# A nanobody interface on a Rhodobacterales fibronectin-binding protein

The target is a fibronectin-binding protein from Rhodobacterales, and the sequence used here may represent one domain of it. The site combines several strands with nearby loops, and it mixes aromatic side chains with polar and charged ones.

Target sequence: MTHPFPTRREVLGSLLAAAVFAGAAAAQSISGSYRAEGRNPDGSTYSGTVQINDNGGVVEMNWQVGAQAYAGTGTRNGDVVWVDWGDTYPVVYVRMPSGELHGTWSNGRALERLIP

Starting nanobody (VHH): QVQLVESGGGSVQAGGSLRLSCAASGSISSIKMYGWFRQAPGKEREGVAALSTRSGNTYYADSVKGRFTVSLDNAKNTVYLQMNSLKPEDTALYYCAAYREFYLGLGFTGKPDYWGQGTQVTVSA

Numbering runs sequentially along each chain and follows no antibody scheme. On the target, strands supply the aromatics Y46, Y70 and W105, along with N40, Q68 and R109, while loops supply P41, D42, S106 and the stretch from W85 to T88. The starting binder meets this surface with CDR3 residues E101, F102, Y103 and L104 and CDR2 residues R54, N57 and Y59, with K32 of CDR1 close by.

Nothing here is measured at the bench: the structures are computed, and each effect is judged from a prediction of the interface. Every mutant is built from, and compared with, the incumbent, meaning the best design up to that point.

## CDR3 and the surface around target P41 and Y46

G110F, in CDR3, is predicted to be deleterious. Binder G110 only grazes target D42, and with phenylalanine in its place the complex has no reliable pose. A large ring may fit poorly beside this acidic loop, or CDR3 may need the backbone freedom of glycine. The starting design remains the incumbent.

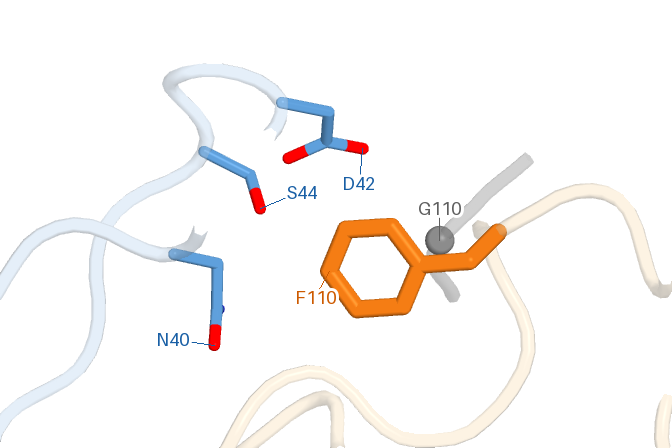
G110F beside target N40, D42 and S44, with the old side chain in gray, the new one in orange and target residues in blue. In every panel, a dashed line is a polar contact in that particular model; a bond that most other predictions lack is treated as absent in the text.

With G105L, also in CDR3, predicted binding is greatly reduced. The glycine lies in light contact with target Y46 and V65, whereas the leucine mutant cannot be placed with confidence. Leucine might seem suited to such hydrophobic neighbours, but the lack of a side chain may be what lets the loop approach them. G105 stays.

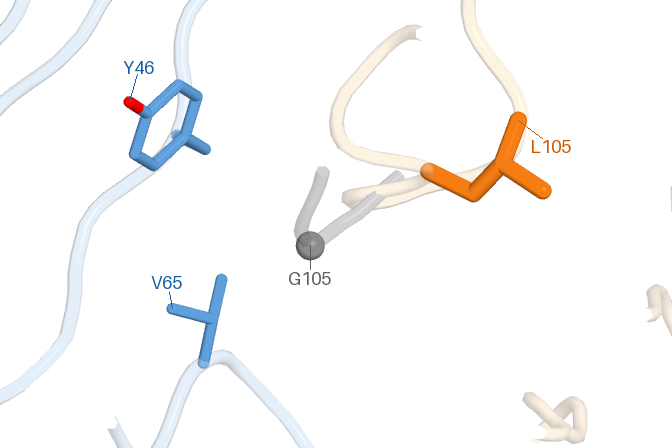
G105L laid onto the earlier design's pose, with target Y46 and V65.

The CDR3 replacement E101L is predicted to boost binding. Glutamate rests against target P41, hydrogen-bonds to target S106 and forms a salt bridge with target R109. Leucine gives up the polar interactions and lies against both P41 and R109, while binder K32 gains a hydrogen bond to target T88. Proline and the stem of arginine offer nonpolar surface, which may help repay the lost salt bridge in this pose. E101L is carried forward in the new incumbent.

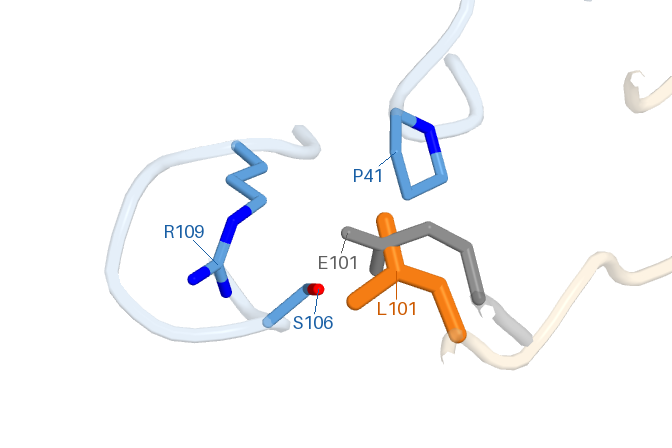
E101L with target P41, S106 and R109.

## The middle of CDR3 and its CDR1 and CDR2 neighbours

K32L/Y103F, spanning CDR1 and CDR3, is predicted to be strongly deleterious. In the incumbent, K32 forms a salt bridge with target D87 and a hydrogen bond with target T88, and Y103 lies across target N40, P41 and D42. The mutant has no dependable pose and is dropped. It removes both a positive charge and a hydroxyl from polar surroundings, and either loss could be responsible.

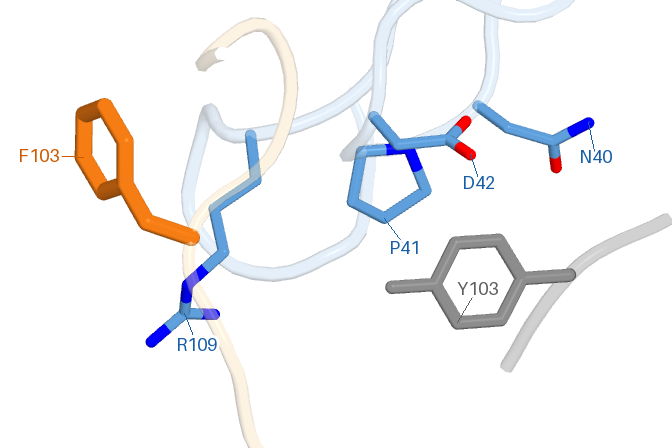
Y103F laid onto the earlier design's pose, with target N40, P41, D42 and R109.

R54Q/F102N, in CDR2 and CDR3, is predicted to diminish binding sharply. Binder R54 contacts target G86 and hydrogen-bonds to its backbone, while binder F102 sits against target W85 and D87. With the two amides, the prediction no longer settles on a complex. Asparagine would cover a tryptophan less well than a phenyl ring does, and glutamine has less reach than arginine, but the effects cannot be separated. Neither is kept.

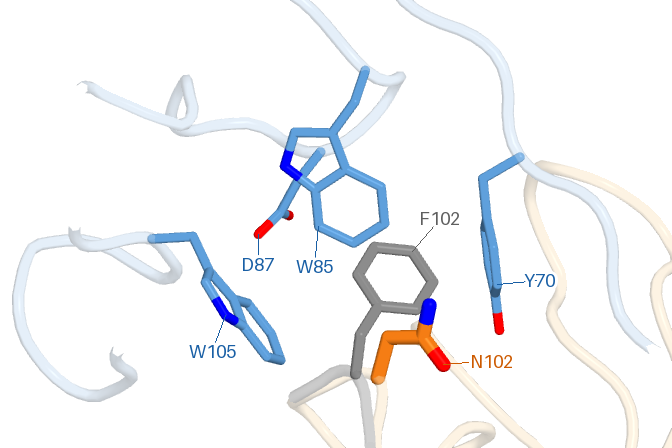
F102N laid onto the earlier design's pose, with target Y70, W85, D87 and W105.

For L101D, in CDR3, predicted binding is reduced. Leucine touches target P41 and R109, and the aspartate mutant yields no trustworthy arrangement from which to read new contacts. An acid could in principle pair with R109, but charge alone apparently does not make up for the leucine in this background. The incumbent keeps L101.

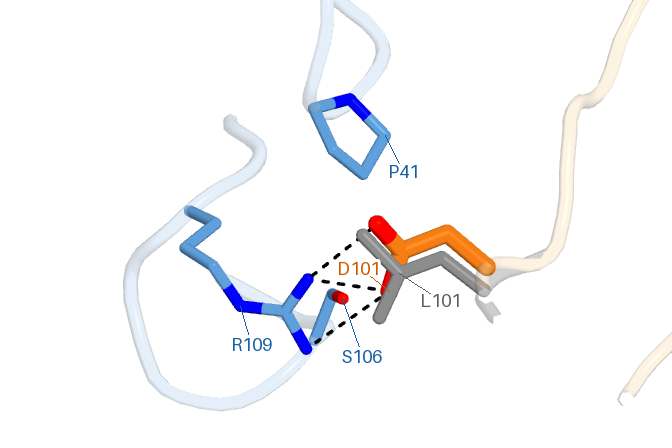
L101D with target P41, S106 and R109.

Y103L is predicted to be highly deleterious. The binder's tyrosine covers target N40, P41 and D42, and leucine leaves the docking uncertain. As a lone replacement, it shows that this CDR3 position matters to the prediction. A branched aliphatic group is probably a poor substitute for a flat ring with a polar tip.

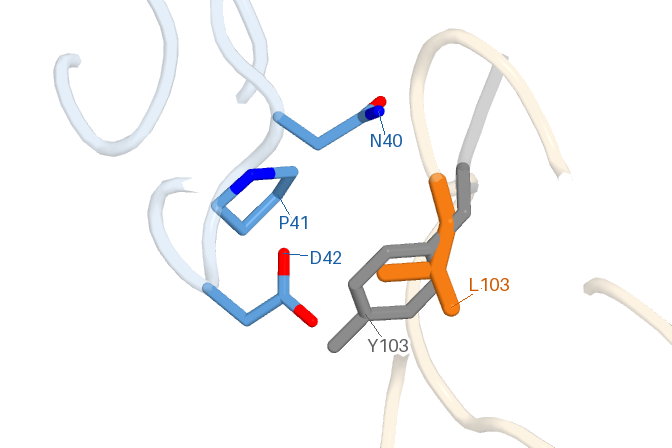
Y103L laid onto the earlier design's pose, with target N40, P41 and D42.

At the same position, Y103S is predicted to diminish binding greatly. No credible pose replaces the tyrosine's contacts with target N40 through D42. Serine has a hydroxyl but little bulk or reach, so polarity alone seems no more sufficient than hydrophobicity alone. Y103 is retained.

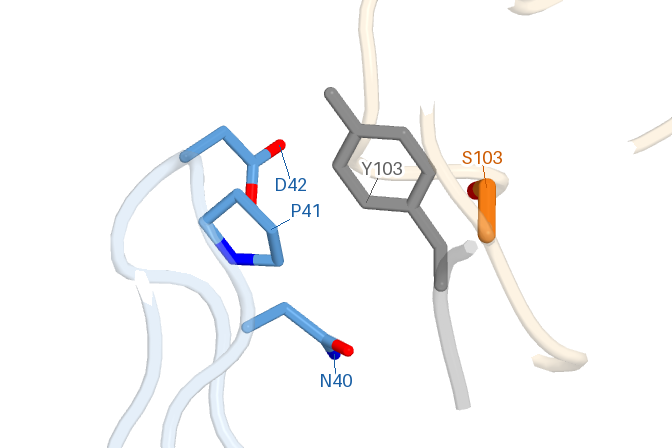
Y103S laid onto the earlier design's pose, with target N40, P41 and D42.

With L104M, one step along CDR3, predicted binding is reduced. Leucine nestles among target Y46, V65, Y70, W85 and W105, and its backbone hydrogen-bonds to target N40. Methionine preserves that bond and the aromatic contacts but loses V65, and binder N57 loses its hydrogen bond to the backbone of target A69. The branched leucine may fill this hydrophobic pocket better than a flexible, linear chain. L104 stays.

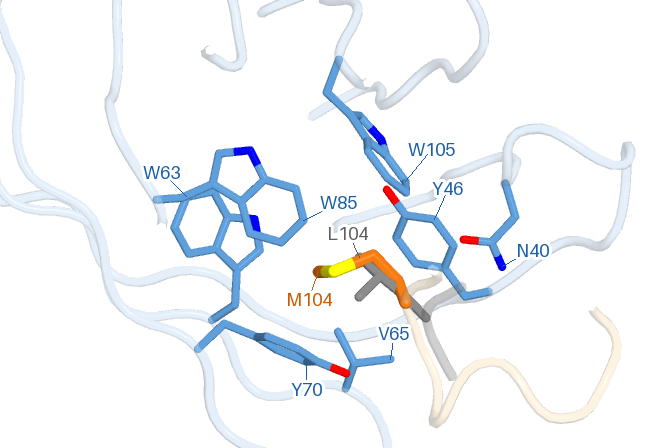
L104M among target N40, Y46, W63, V65, Y70, W85 and W105.

R54H/L101H, in CDR2 and CDR3, is predicted to be very deleterious. The incumbent uses R54 to bond to the backbone of target G86 and L101 to cover target P41 and R109. The mutant's placement is unresolved. Histidine is shorter than arginine and more polar than leucine, so either site could suffer, and the pair is set aside.

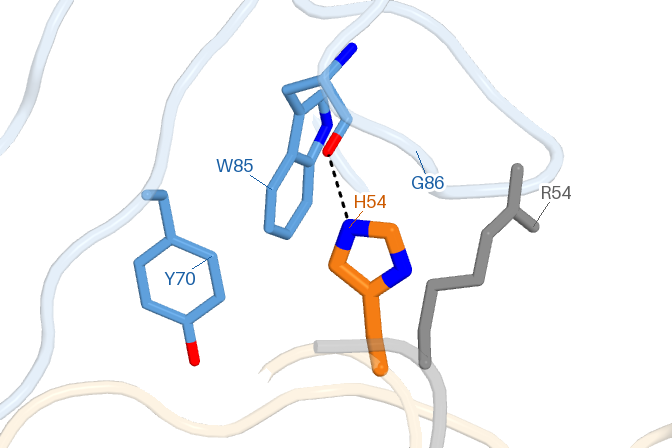
R54H with target Y70, W85 and G86.

Predicted binding is much reduced for S52G/Y103F, another CDR2 and CDR3 pair. Binder S52 has no persistent target contact, Y103 lies over target N40, P41 and D42, and the mutant gives no reliable complex. Both mutants containing Y103F fare badly, which hints that the tyrosine hydroxyl matters. However, Y103F is not tested alone, and a glycine at 52 could also loosen CDR2. The incumbent still carries only E101L.

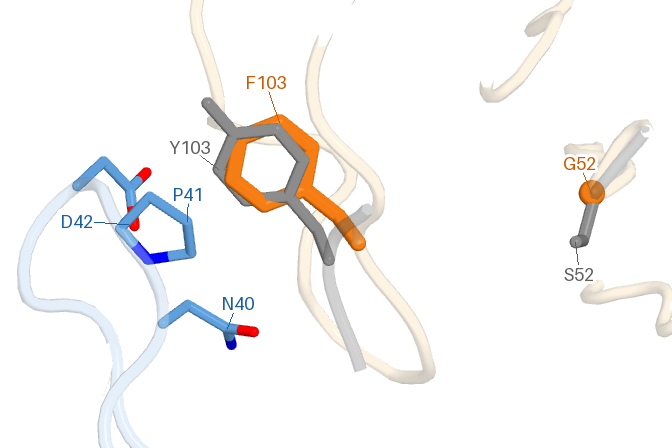
S52G/Y103F laid onto the earlier design's pose, with target N40, P41 and D42.

## The CDR3 flank and the face toward target W85

L106Q, in CDR3, is predicted to be beneficial. Neither leucine nor glutamine holds a steady contact with the target here. Elsewhere, binder T109 comes to rest against target S44, binder R54 loses its hydrogen bond to the target G86 backbone, and binder L104 loses contact with target W85. These changes do not clearly explain the gain, though a polar residue may let the loop settle differently. The incumbent becomes E101L/L106Q.

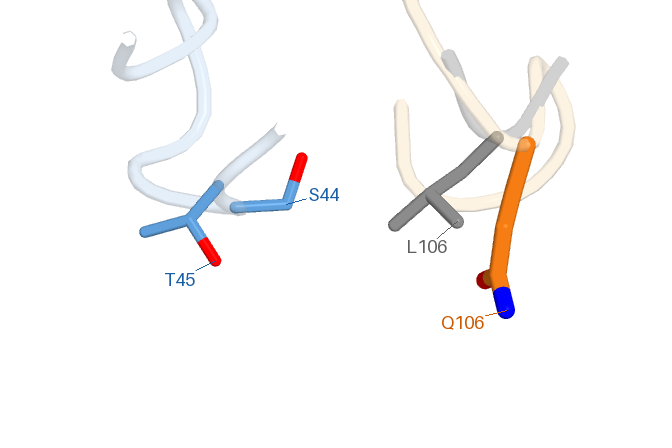
L106Q with target S44 and T45.

The CDR2 pair S55Y/N57D is predicted to diminish binding. Serine 55 only brushes target A69 and Y70, whereas tyrosine lies against target Y70, W85 and G86 and hydrogen-bonds to the backbone of the latter two. At binder position 57, aspartate keeps the contact with target Q68 but trades the hydrogen bond to the A69 backbone for contact and a hydrogen bond with Y70.

The added contacts do not account for the outcome. Partly burying an acid or fitting in a bulky ring may cost more than the new interactions return. Neither replacement is kept.

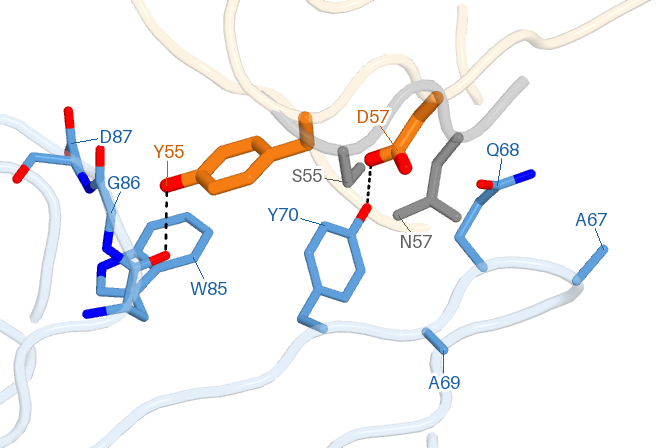
S55Y/N57D with target Q68, A69, Y70, W85 and G86 among the surrounding residues.

F102I/Y103L is predicted to be strongly deleterious. The incumbent's adjacent CDR3 rings meet different target loops, F102 at W85 and D87 and Y103 at N40 through D42. With both made aliphatic, no well-defined pose emerges. Y103L alone is already very damaging in an earlier background, so this discarded mutant says little about isoleucine at 102.

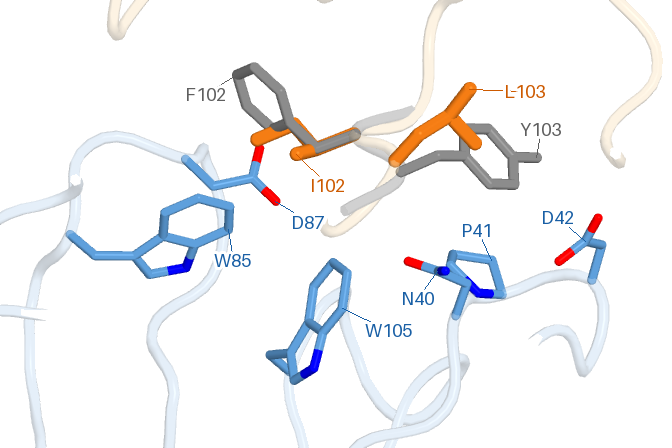
F102I/Y103L laid onto the earlier design's pose, with target N40, P41, D42, W85, D87 and W105.

With S52R/L101D, in CDR2 and CDR3, predicted binding is greatly improved. Where serine has no lasting contact, R52 lies against target W85 and hydrogen-bonds to its backbone. D101 keeps the leucine's contact with target P41, hydrogen-bonds to target S106 and forms a salt bridge with target R109, although it sits near the like charge of target D87. The pose also shifts. Binder K32 and R54 now press against target D87, and K32 comes near the positive target R109 while losing its bond to target T88. Binder N57 lets go of target Q68 and A69.

L101D alone is predicted to be deleterious in the earlier background, so its effect appears to depend on context. Possibly R52 favors a pose in which the short aspartate can reach its polar partners, but the gain belongs to the pair. Both join L106Q in the incumbent.

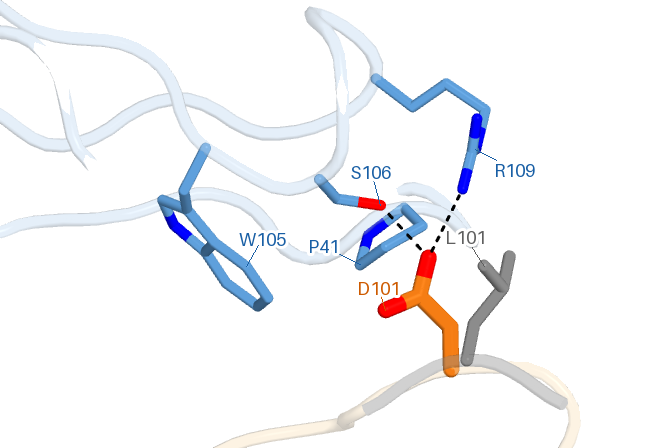
L101D with target P41, W105, S106 and R109.

F102K/L104Y, within CDR3, is predicted to diminish binding severely. Binder F102 now contacts target W85, D87 and W105, and binder L104 sits among target Y46, Y70 and W105 with its backbone bonded to target N40. The mutant cannot be docked convincingly and is dropped. Lysine might pair with D87, but it puts a charge against tryptophans, and tyrosine may overfill the leucine's pocket. Either could explain the loss.

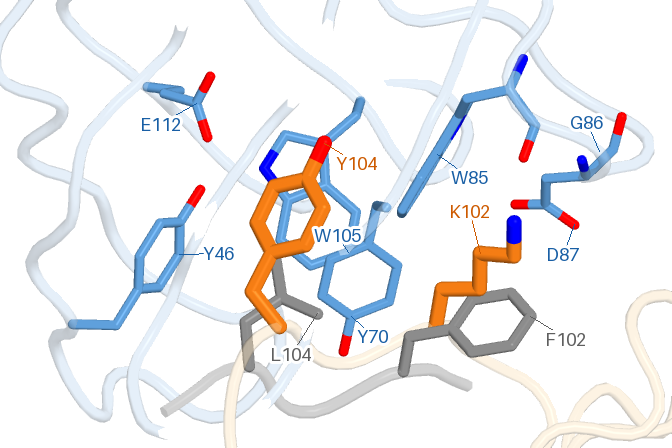
F102K/L104Y with target Y46, Y70, W85, D87 and W105 among the residues drawn.

For F108T, farther along CDR3, predicted binding is greatly reduced. F108 hydrogen-bonds through its backbone to target Q68, while threonine makes no stable target contact. Binder Q106 also loses a hydrogen bond that it now makes to the backbone of target T45. Binder K32 no longer rests against target D87, and binder D101 is no longer close to that acid. Since threonine could make the same backbone bond, the ring may act indirectly by holding CDR3 in shape. F108 stays.

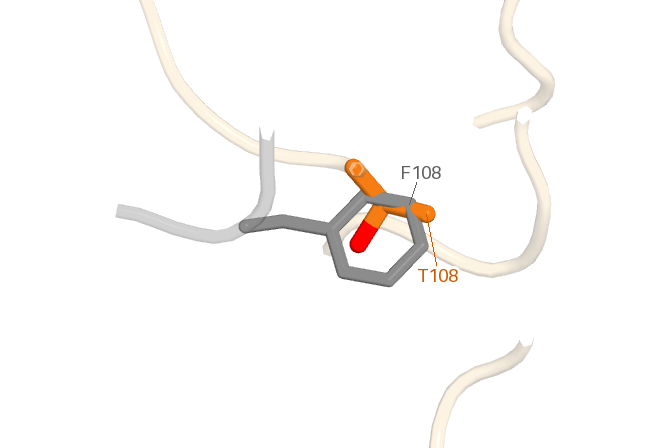
F108T with the old binder laid onto the new pose, and no target residue near enough to be drawn.

R52V, in CDR2, is predicted to be highly deleterious. Arginine contacts target W85 and bonds to its backbone, and the valine mutant has no secure pose. Valine is short and has no side-chain hydrogen-bond donor, so the result supports the inference that R52 helps hold the shifted arrangement. The incumbent is unchanged.

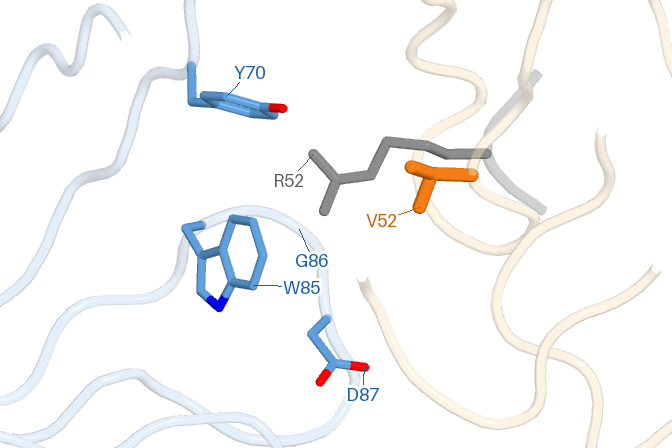
R52V with target Y70, W85, G86 and D87.

## The assembled interface

The best design overall is S52R/E101D/L106Q relative to the start. Its predicted binding is greatly improved, and its interface is modelled with confidence.

Final nanobody: QVQLVESGGGSVQAGGSLRLSCAASGSISSIKMYGWFRQAPGKEREGVAALRTRSGNTYYADSVKGRFTVSLDNAKNTVYLQMNSLKPEDTALYYCAAYRDFYLGQGFTGKPDYWGQGTQVTVSA

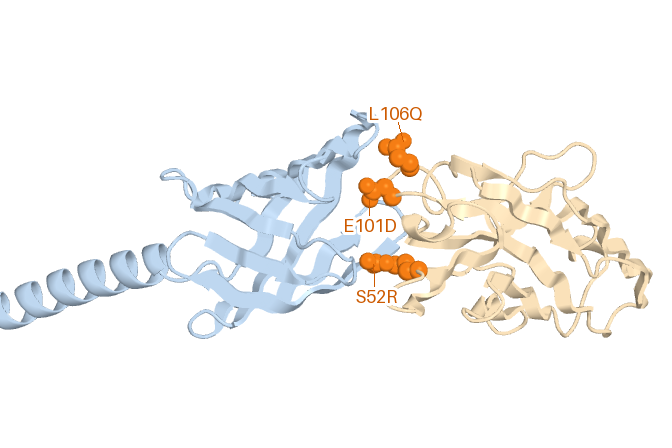
The whole final complex, with the target in pale blue, the binder in pale orange and the side chains that differ from the start as orange spheres.

The predictions favor a binder whose CDR3 carries a hydrophobic core: phenylalanine at 102 against target W85 and W105, tyrosine at 103 across target N40 to D42, and leucine at 104 among target Y46, Y70 and W105. Around that core they favor glycine at binder positions 105 and 110, a polar glutamine at 106 and phenylalanine at 108, probably in part for the shape these give the loop.

At the edge, they favor a long hydrogen-bond donor, binder R52, at the backbone of target W85, together with binder D101 facing target S106 and R109. With serine at 52, leucine is preferred to either acid at 101. Binder K32 and R54 meet the loop around target D87, and binder Y59 meets target Q68, though none of them is tested alone.

The predictions argue against adding bulk at glycines 105 and 110, removing the rings at 103 or 108, replacing the leucine at 104 or shortening R52 to valine. They also caution against counting on extra contacts, or on a salt bridge without the surrounding residues that position it.